Designing a minibinder against an Enterococcus Ig domain-containing protein

The target is a bacterial Ig domain-containing protein from Enterococcus, possibly a single domain of it: MTVTVTADCPDGATSARAYKDGRNFGTAYIVDGKVTKTFAEISEGDTHVYGLSVFYDDVESEIAEIEFTAIVETKILTVDEYVPGTSTWVTGTYQGTLVEKVGLYINGERIYSVPISQADPPNFEYYRKGLLATDVVKVYIADKDDKELDQADVPIKQEEKLEEAK

The starting minibinder: NMEKFIEKVEKLIEKGDFDKVYEELEKKVDKEDDEEFLNILKQMGRNIEYYKKNPGADEESLKSALKKFMELLKKKVKKQ

The two are predicted to dock like this:
Amino acid sequence: MTVTVTADCPDGATSARAYKDGRNFGTAYIVDGKVTKTFAEISEGDTHVYGLSVFYDDVESEIAEIEFTAIVETKILTVDEYVPGTSTWVTGTYQGTLVEKVGLYINGERIYSVPISQADPPNFEYYRKGLLATDVVKVYIADKDDKELDQADVPIKQEEKLEEAK
Amino acid sequence: NMEKFIEKVEKLIEKGDFDKVYEELEKKVDKEDDEEFLNILKQMGRNIEYYKKNPGADEESLKSALKKFMELLKKKVKKQ
Repeated sequence: MTVTVTADCPDGATSARAYKDGRNFGTAYIVDGKVTKTFAEISEGDTHVYGLSVFYDDVESEIAEIEFTAIVETKILTVDEYVPGTSTWVTGTYQGTLVEKVGLYINGERIYSVPISQADPPNFEYYRKGLLATDVVKVYIADKDDKELDQADVPIKQEEKLEEAK
Repeated sequence: NMEKFIEKVEKLIEKGDFDKVYEELEKKVDKEDDEEFLNILKQMGRNIEYYKKNPGADEESLKSALKKFMELLKKKVKKQ
């Protein structure tokens, strides 16, 4: 993932430099009165000290620093199609480090959650057979305290019937 | 009986005998009617399967995951 750091650019600055954990990380850019740097290849949950400095000609300013932990938006990314009579699992993918549980809503009723397997992140799996094409099913993800973080519809395969000839 | 199953499986998890854990899970699944117990047992089995497919997987991580499921079983037994 990326982390973008921005600060107001002082008057008279001619260039800028970026830092990560006290190390020179190259040029930061001055655009419209702002100093900006995008740091690539940051792992989610990593904490780094990000820094920006400016130059007045060849003289570098003090480094302005912020400690920041990279966090992604917690959400369900995909939900696989459930096929009545065939599927026995509701499956899909999520993002976010707070996600620890998965559960279902079936026809508006909240069903118990279970821990998500930590052996295959960021996938979730919920064992449930016998869901019907007429069921309204949602999957939810929750944190360690069973607090719901997101929900999404479970697509259930519908069989299209041919209209009778009149 | 679920209480005896829990006691046996917890000992196997602590020993790291996951093949035996999986075997006991399969036996219990064949006899279990309750959907919540069944879901928990199936999830435990799936965790062991993923661990075996991932030879670099950490044994302590698998133990931790299985223990979370065992706590759910115990909680449900107490609420019956």

Every structure and binding outcome here is a computer prediction, and none has been measured.

1. In the presence of p.Lys42Ile, predicted binding to the target appears diminished. In the parent, which is the starting design, Lys42 reaches from the binder's third helix to lie against Trp89 and Tyr127 on the target's strands. The variant cannot be placed reliably, but a short, branched isoleucine may cover these rings less well than a long, flexible chain.

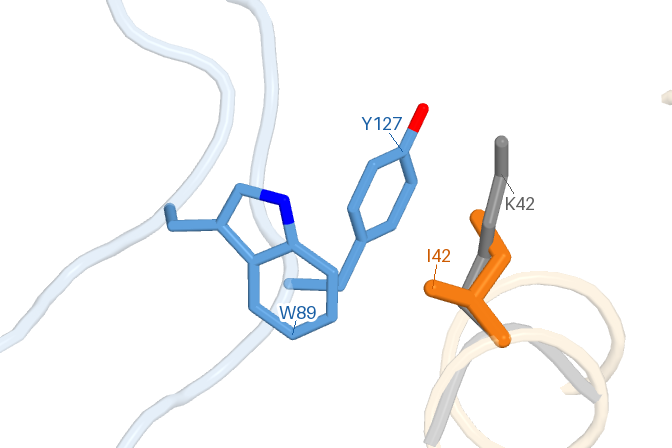
The p.Lys42Ile edit beside target Trp89 and Tyr127, with the old side chain gray, the new one orange and target residues blue. Here and below, any dashes link polar atoms that lie close in one sampled model; some don't hold up in repeat predictions, and the text doesn't count them.

2. For binding to the target, p.Lys42Ser with p.Arg46Lys is predicted to be harmful. Parent Arg46, one turn along from Lys42, rests on target Trp89 and forms a salt bridge with Glu125. Both edits shorten side chains that meet Trp89, but with no dependable model of the complex, neither can be singled out.

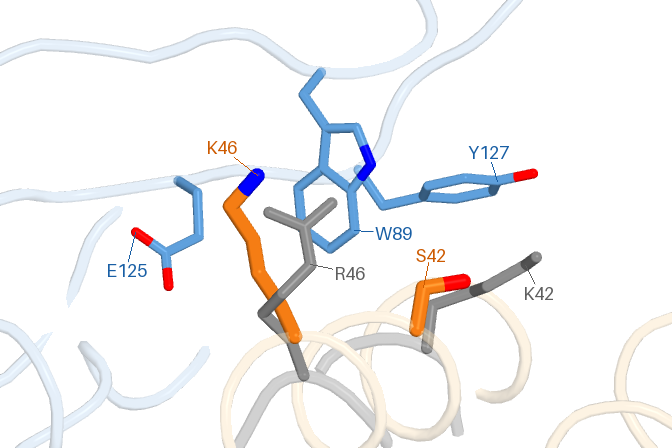
The p.Lys42Ser and p.Arg46Lys edits with target Trp89, Glu125 and Tyr127.

3. Where p.Gln43Glu and p.Leu72Ile are made, this binder's predicted affinity drops sharply. Parent Gln43 sits against target Trp89 and Val114 and hydrogen-bonds to the Glu125 backbone, while Leu72, on the fourth helix, contacts target Pro115. The variant's placement is uncertain. Glutamate may suffer from losing the amide donor and bringing negative charge near Glu125, though the isoleucine could also contribute.

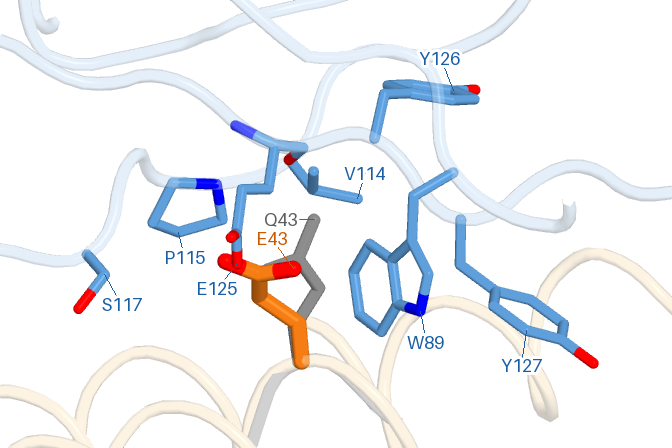
The p.Gln43Glu edit laid onto the parent's pose, among target residues including Trp89, Val114 and Glu125.

4. The p.Gln43His variant is predicted to bind the target better. Histidine keeps the contacts with target Trp89 and Val114, and the hydrogen bond moves from the backbone of Glu125 to that of Tyr127, although binder Asn39 no longer leans on Tyr127. A compact ring that can also hydrogen-bond plausibly suits a site where greasy side chains adjoin exposed backbone. This candidate becomes the parent.

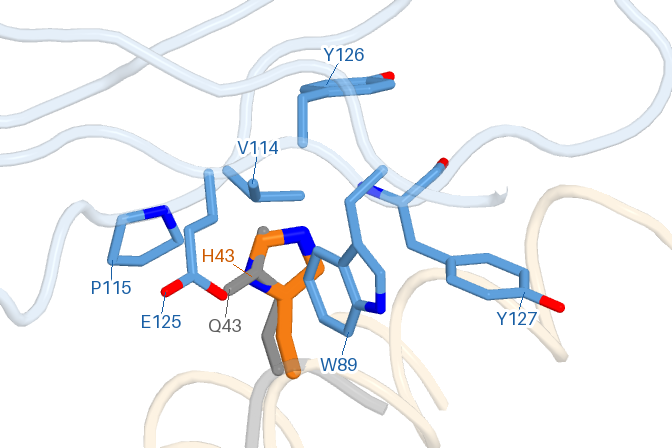
The p.Gln43His edit with target Trp89, Val114, Glu125 and Tyr127.

5. With p.Tyr50Ile, predicted binding stays put. Tyr50, farther along the third helix, hydrogen-bonds to target Glu125, whereas isoleucine only grazes Ser117 and Glu125. The tyrosine's bond therefore seems to be worth little, and a hydrocarbon offers this polar patch nothing extra. The parent is retained.

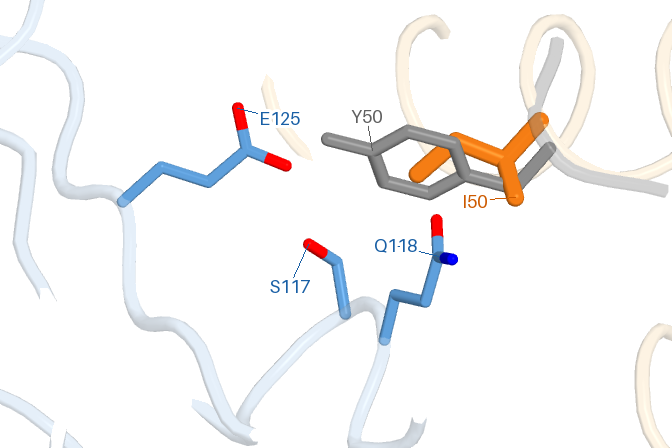
The p.Tyr50Ile edit near target Ser117, Gln118 and Glu125.

6. In the presence of p.Arg46Asn and p.Phe69Tyr, modelled binding appears weaker. The edits replace the arginine that spans target Trp89 and Glu125, and add a hydroxyl to the fourth-helix ring that lies against target Pro115. No trustworthy arrangement of the complex emerges, so the contacts cannot tell us which change matters.

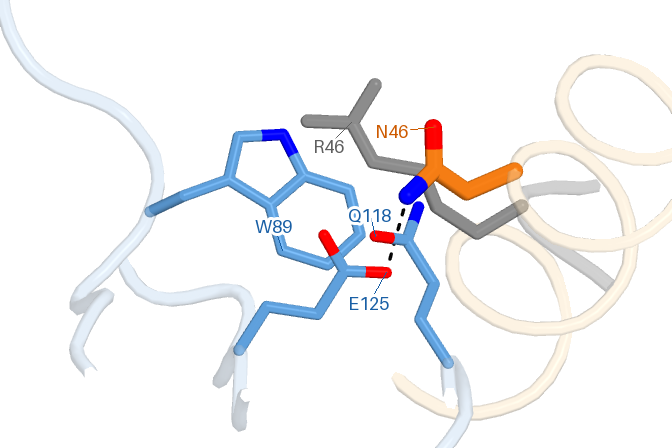
The p.Arg46Asn edit near target Trp89, Gln118 and Glu125.

7. For binding to the target, p.Leu38Phe with p.Arg46Lys is predicted to be very harmful. Parent Leu38, on the third helix, just brushes target Tyr127, and Arg46 pairs with Glu125. The variant has no reliable docking position. Lysine at 46 has now featured in two losing candidates, so keeping the charge is no guarantee, but each had a second edit that could be responsible.

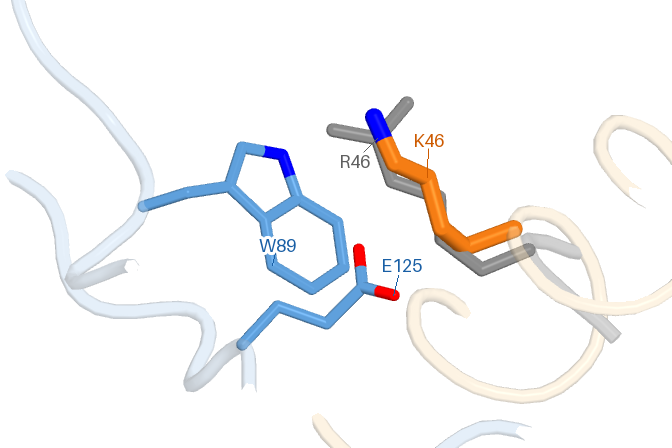
The p.Arg46Lys edit beside target Trp89 and Glu125.

8. Where p.Arg46Leu and p.Asn47Pro are made, the computed affinity slips. Leu46 touches target Trp89, Ser117 and Glu125 but cannot form the salt bridge, and Pro47, like the asparagine, scarcely reaches Ser117. Binder His43 gains contact with Tyr127 and a bond to the Glu125 backbone, while Tyr50 loses its bond to Glu125. That carboxylate is left short of polar partners, and proline may also strain the third helix.

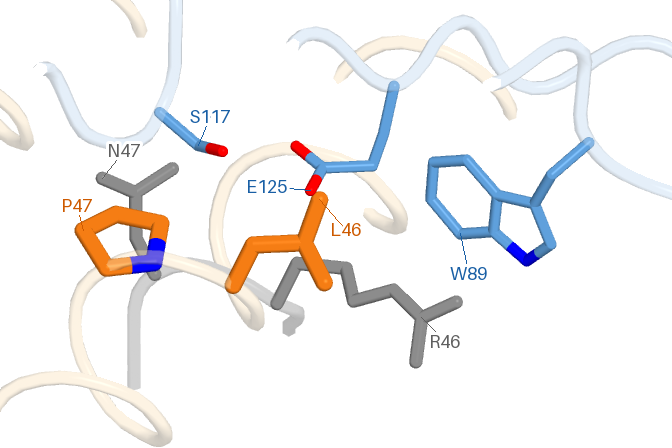
The p.Arg46Leu and p.Asn47Pro edits with target Trp89, Ser117 and Glu125.

9. The variant carrying p.Glu36Asp and p.Leu38His is expected to bind the target less well. Locally it looks attractive: Asp36 keeps the contact with Tyr112, in a target loop, and adds a hydrogen bond through its backbone, while His38 meets Tyr127 more fully than leucine does. However, binder Asn39 shifts onto Tyr127, giving up Tyr112 and its bond to the Tyr127 backbone, and Lys42 leaves Trp89. These neighbouring losses may outweigh the gains.

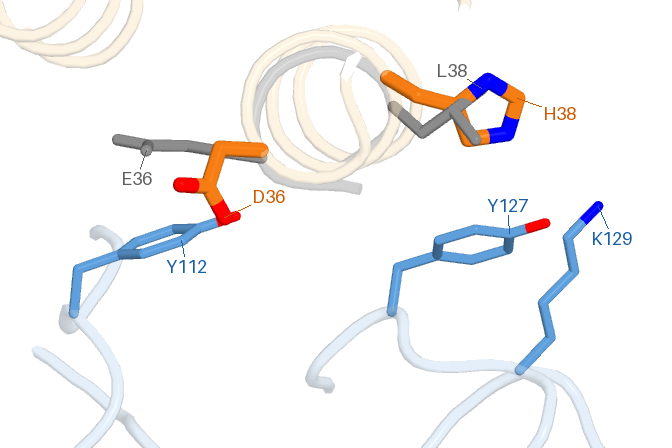
The p.Glu36Asp and p.Leu38His edits near target Tyr112, Tyr127 and Lys129.

10. With p.Tyr50Lys and p.Lys68Glu, predicted binding goes up substantially. Lys50 replaces the tyrosine's hydrogen bond with salt bridges to target Asp120 and Glu125. On the fourth helix, Lys68 has no lasting target contact, but Glu68 pairs with target Lys101 and rests against Pro115. Binder Asn39 also gains a hydrogen bond to Tyr112, and loop residues Asn54 and Ala57 settle against target Ala119. Each edit puts an opposite charge beside a charged target patch, a likely explanation, though their shares cannot be separated. Both are carried forward.

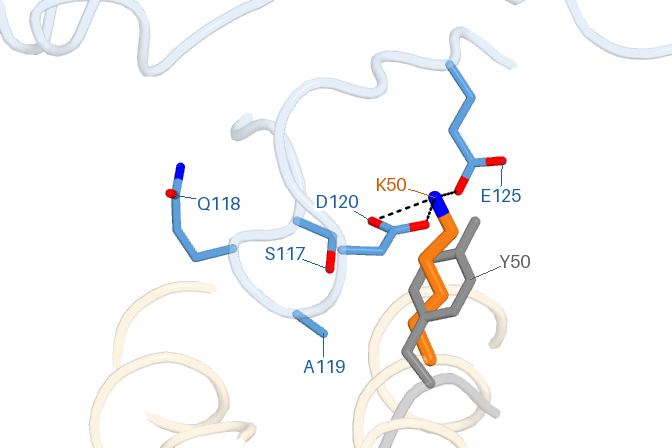
The p.Tyr50Lys edit with target Ser117, Ala119, Asp120 and Glu125.

11. In the presence of p.Lys42Arg and p.His43Tyr, predicted binding appears greatly diminished. Arg42 keeps target Tyr127 but loses Trp89. Tyr43 retains the histidine's contacts and adds side-chain contact with Tyr127, and binder Tyr51 now reaches Gln118 and Ala119. Yet binder Asn39, though now against Tyr127, loses its hold on Tyr112 and its bond to the Tyr127 backbone. The larger side chains may push it out of register, much as seems to happen in candidate 9.

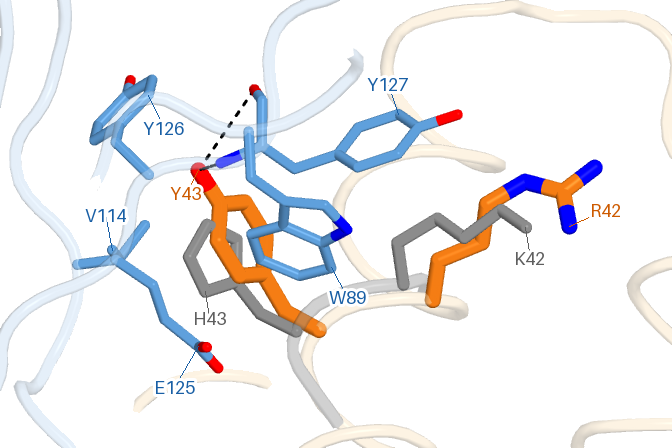
The p.Lys42Arg and p.His43Tyr edits with target Trp89, Val114, Tyr126 and Tyr127.

12. For binding to the target, p.His43Lys with p.Arg46Ile is predicted to be severely detrimental. The pair removes both the ring nestled among target Trp89, Val114 and Tyr126 and the arginine paired with Glu125. The complex is too uncertain to read new contacts from, but a charged lysine would probably be uncomfortable in the histidine's largely nonpolar site, and isoleucine cannot hydrogen-bond to the carboxylate.

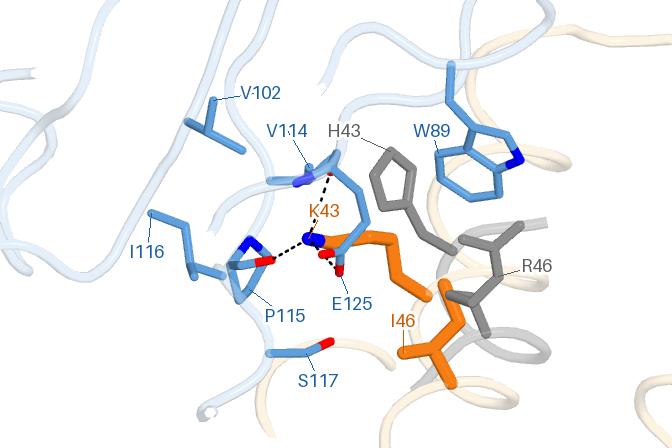
The p.His43Lys and p.Arg46Ile edits among target residues including Trp89, Val114 and Glu125.

13. Where p.Glu36Asn and p.Arg46Ser are made, the modelled affinity climbs. Asn36 stays against target Tyr112 and adds a backbone hydrogen bond to it. Ser46 still touches Trp89 and exchanges the Glu125 salt bridge for a hydrogen bond, while binder Asn39 gains contact with Tyr126 and His43 with Glu125. With Lys50 now pairing with Glu125, the arginine may be dispensable, and serine may let the helix sit closer. Neither edit is tested alone, and both enter the parent.

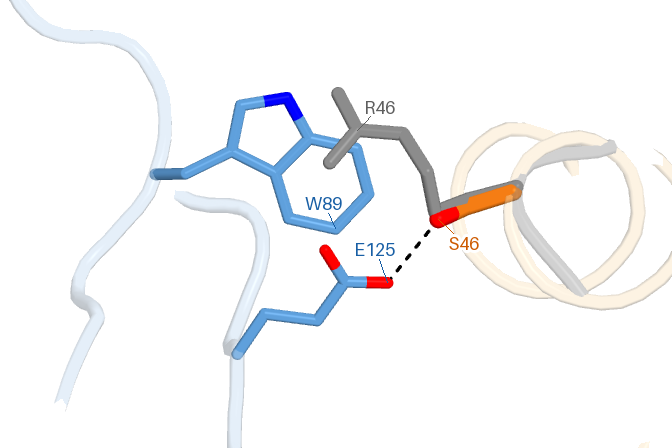
The p.Arg46Ser edit beside target Trp89 and Glu125.

14. The p.Asn54Ser variant is predicted to bind the target about as well. In the loop after the binder's third helix, serine makes the same hydrogen bond to the target's Ala119 backbone as asparagine does. Either small polar residue seems adequate, and the parent keeps Asn54.

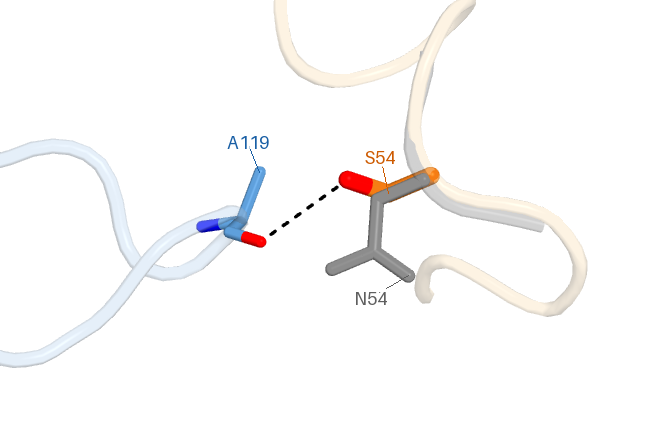
The p.Asn54Ser edit next to target Ala119.

15. With p.Asn36Val and p.Asn47Tyr, predicted binding goes down. Val36 still touches target Tyr112 but loses the backbone hydrogen bond. Where Asn47 meets only Ser117, Tyr47 spreads across target Pro115, Ile116 and Ser117 and bonds to the Ile116 backbone. Meanwhile binder Asn39 loses Tyr126. The broader contact at 47 brings no net benefit, perhaps because the bulky ring or the helix-disfavouring valine alters how the helix sits.

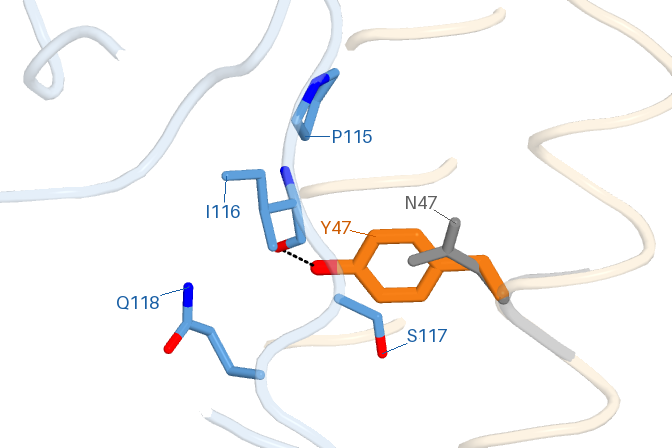
The p.Asn47Tyr edit along target Pro115, Ile116, Ser117 and Gln118.

16. In the presence of p.Glu35Lys, computed binding appears much weaker. Parent Glu35, early in the third helix, forms a salt bridge with Arg128 in a target loop, and lysine puts a like charge there instead. Farther along, binder Lys50 loses Asp120 and Asn54 loses its bond to Ala119, although Asn47 gains one to Ser117. As this is a lone edit, repulsion that unsettles the whole helix is a reasonable reading.

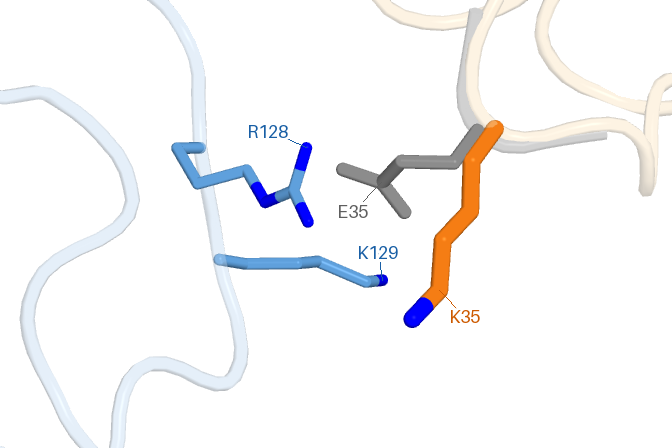
The p.Glu35Lys edit near target Arg128 and Lys129.

17. For binding to the target, p.Lys42Met with p.Ala65Thr is predicted to be inconsequential. Methionine lies against target Trp89 and Tyr127 just as lysine does, and Thr65 on the fourth helix, like alanine, only skims Pro115. Set beside the isoleucine result, this suggests that a slender, unbranched chain matters more at 42 than charge. The parent is unchanged.

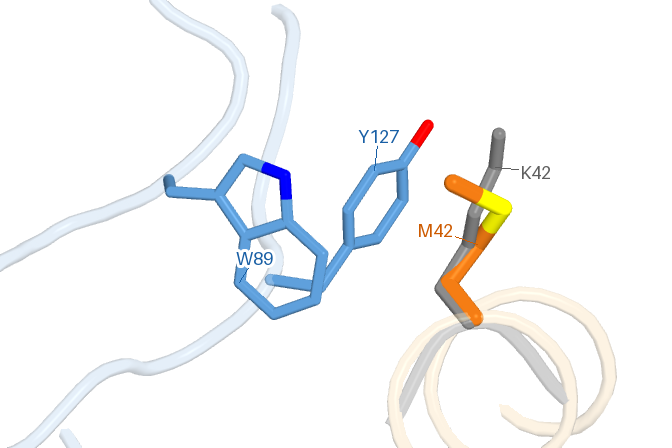
The p.Lys42Met edit against target Trp89 and Tyr127.

The best design is candidate 13, which carries p.Glu36Asn, p.Gln43His, p.Arg46Ser, p.Tyr50Lys and p.Lys68Glu. It is predicted to bind far better than the starting design, with a confidently modelled interface.

Its sequence: NMEKFIEKVEKLIEKGDFDKVYEELEKKVDKEDDENFLNILKHMGSNIEKYKKNPGADEESLKSALKEFMELLKKKVKKQ

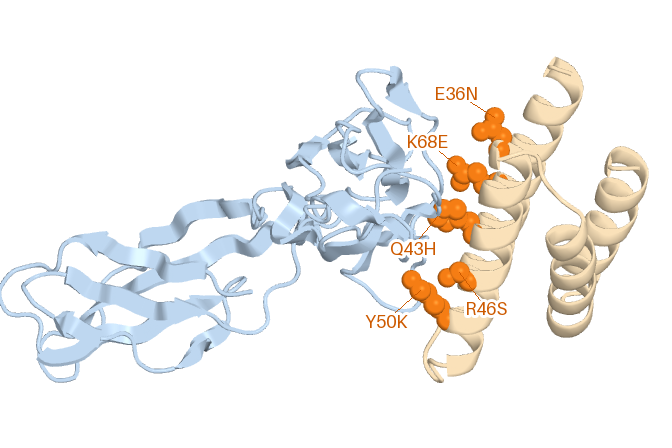
The whole final complex, with the target pale blue, the binder pale orange and side chains that differ from the start as orange spheres.

The predictions favor a helix laid across the target's aromatic patch of Trp89, Tyr112, Tyr126 and Tyr127. At its centre, binder position 43 does best with histidine, which contacts Trp89 and Val114 while bonding to the Tyr127 backbone. Position 42 suits a long, slender lysine or methionine. Asn39 is never edited, but its bonds to Tyr112 and the Tyr127 backbone look worth protecting. A second helix supports this face, with Phe69 against target Val114 and Pro115.

Around that centre, the predictions favor matched charges: binder Glu35 opposite target Arg128, Lys50 between Asp120 and Glu125, and Glu68 opposite Lys101. Small polar residues serve at 36, 46 and 54, facing Tyr112, Glu125 and Ala119 respectively. The support for Asn36, Ser46, Lys50 and Glu68 comes from paired edits, and Ser46 is seen only with Lys50 present.

The clearest things to avoid are a positive charge at 35 and a branched isoleucine at 42. With less certainty, the predictions also disfavor charged residues or tyrosine at 43, hydrophobic residues at 46, proline or tyrosine at 47, and any local gain in contact that dislodges Asn39.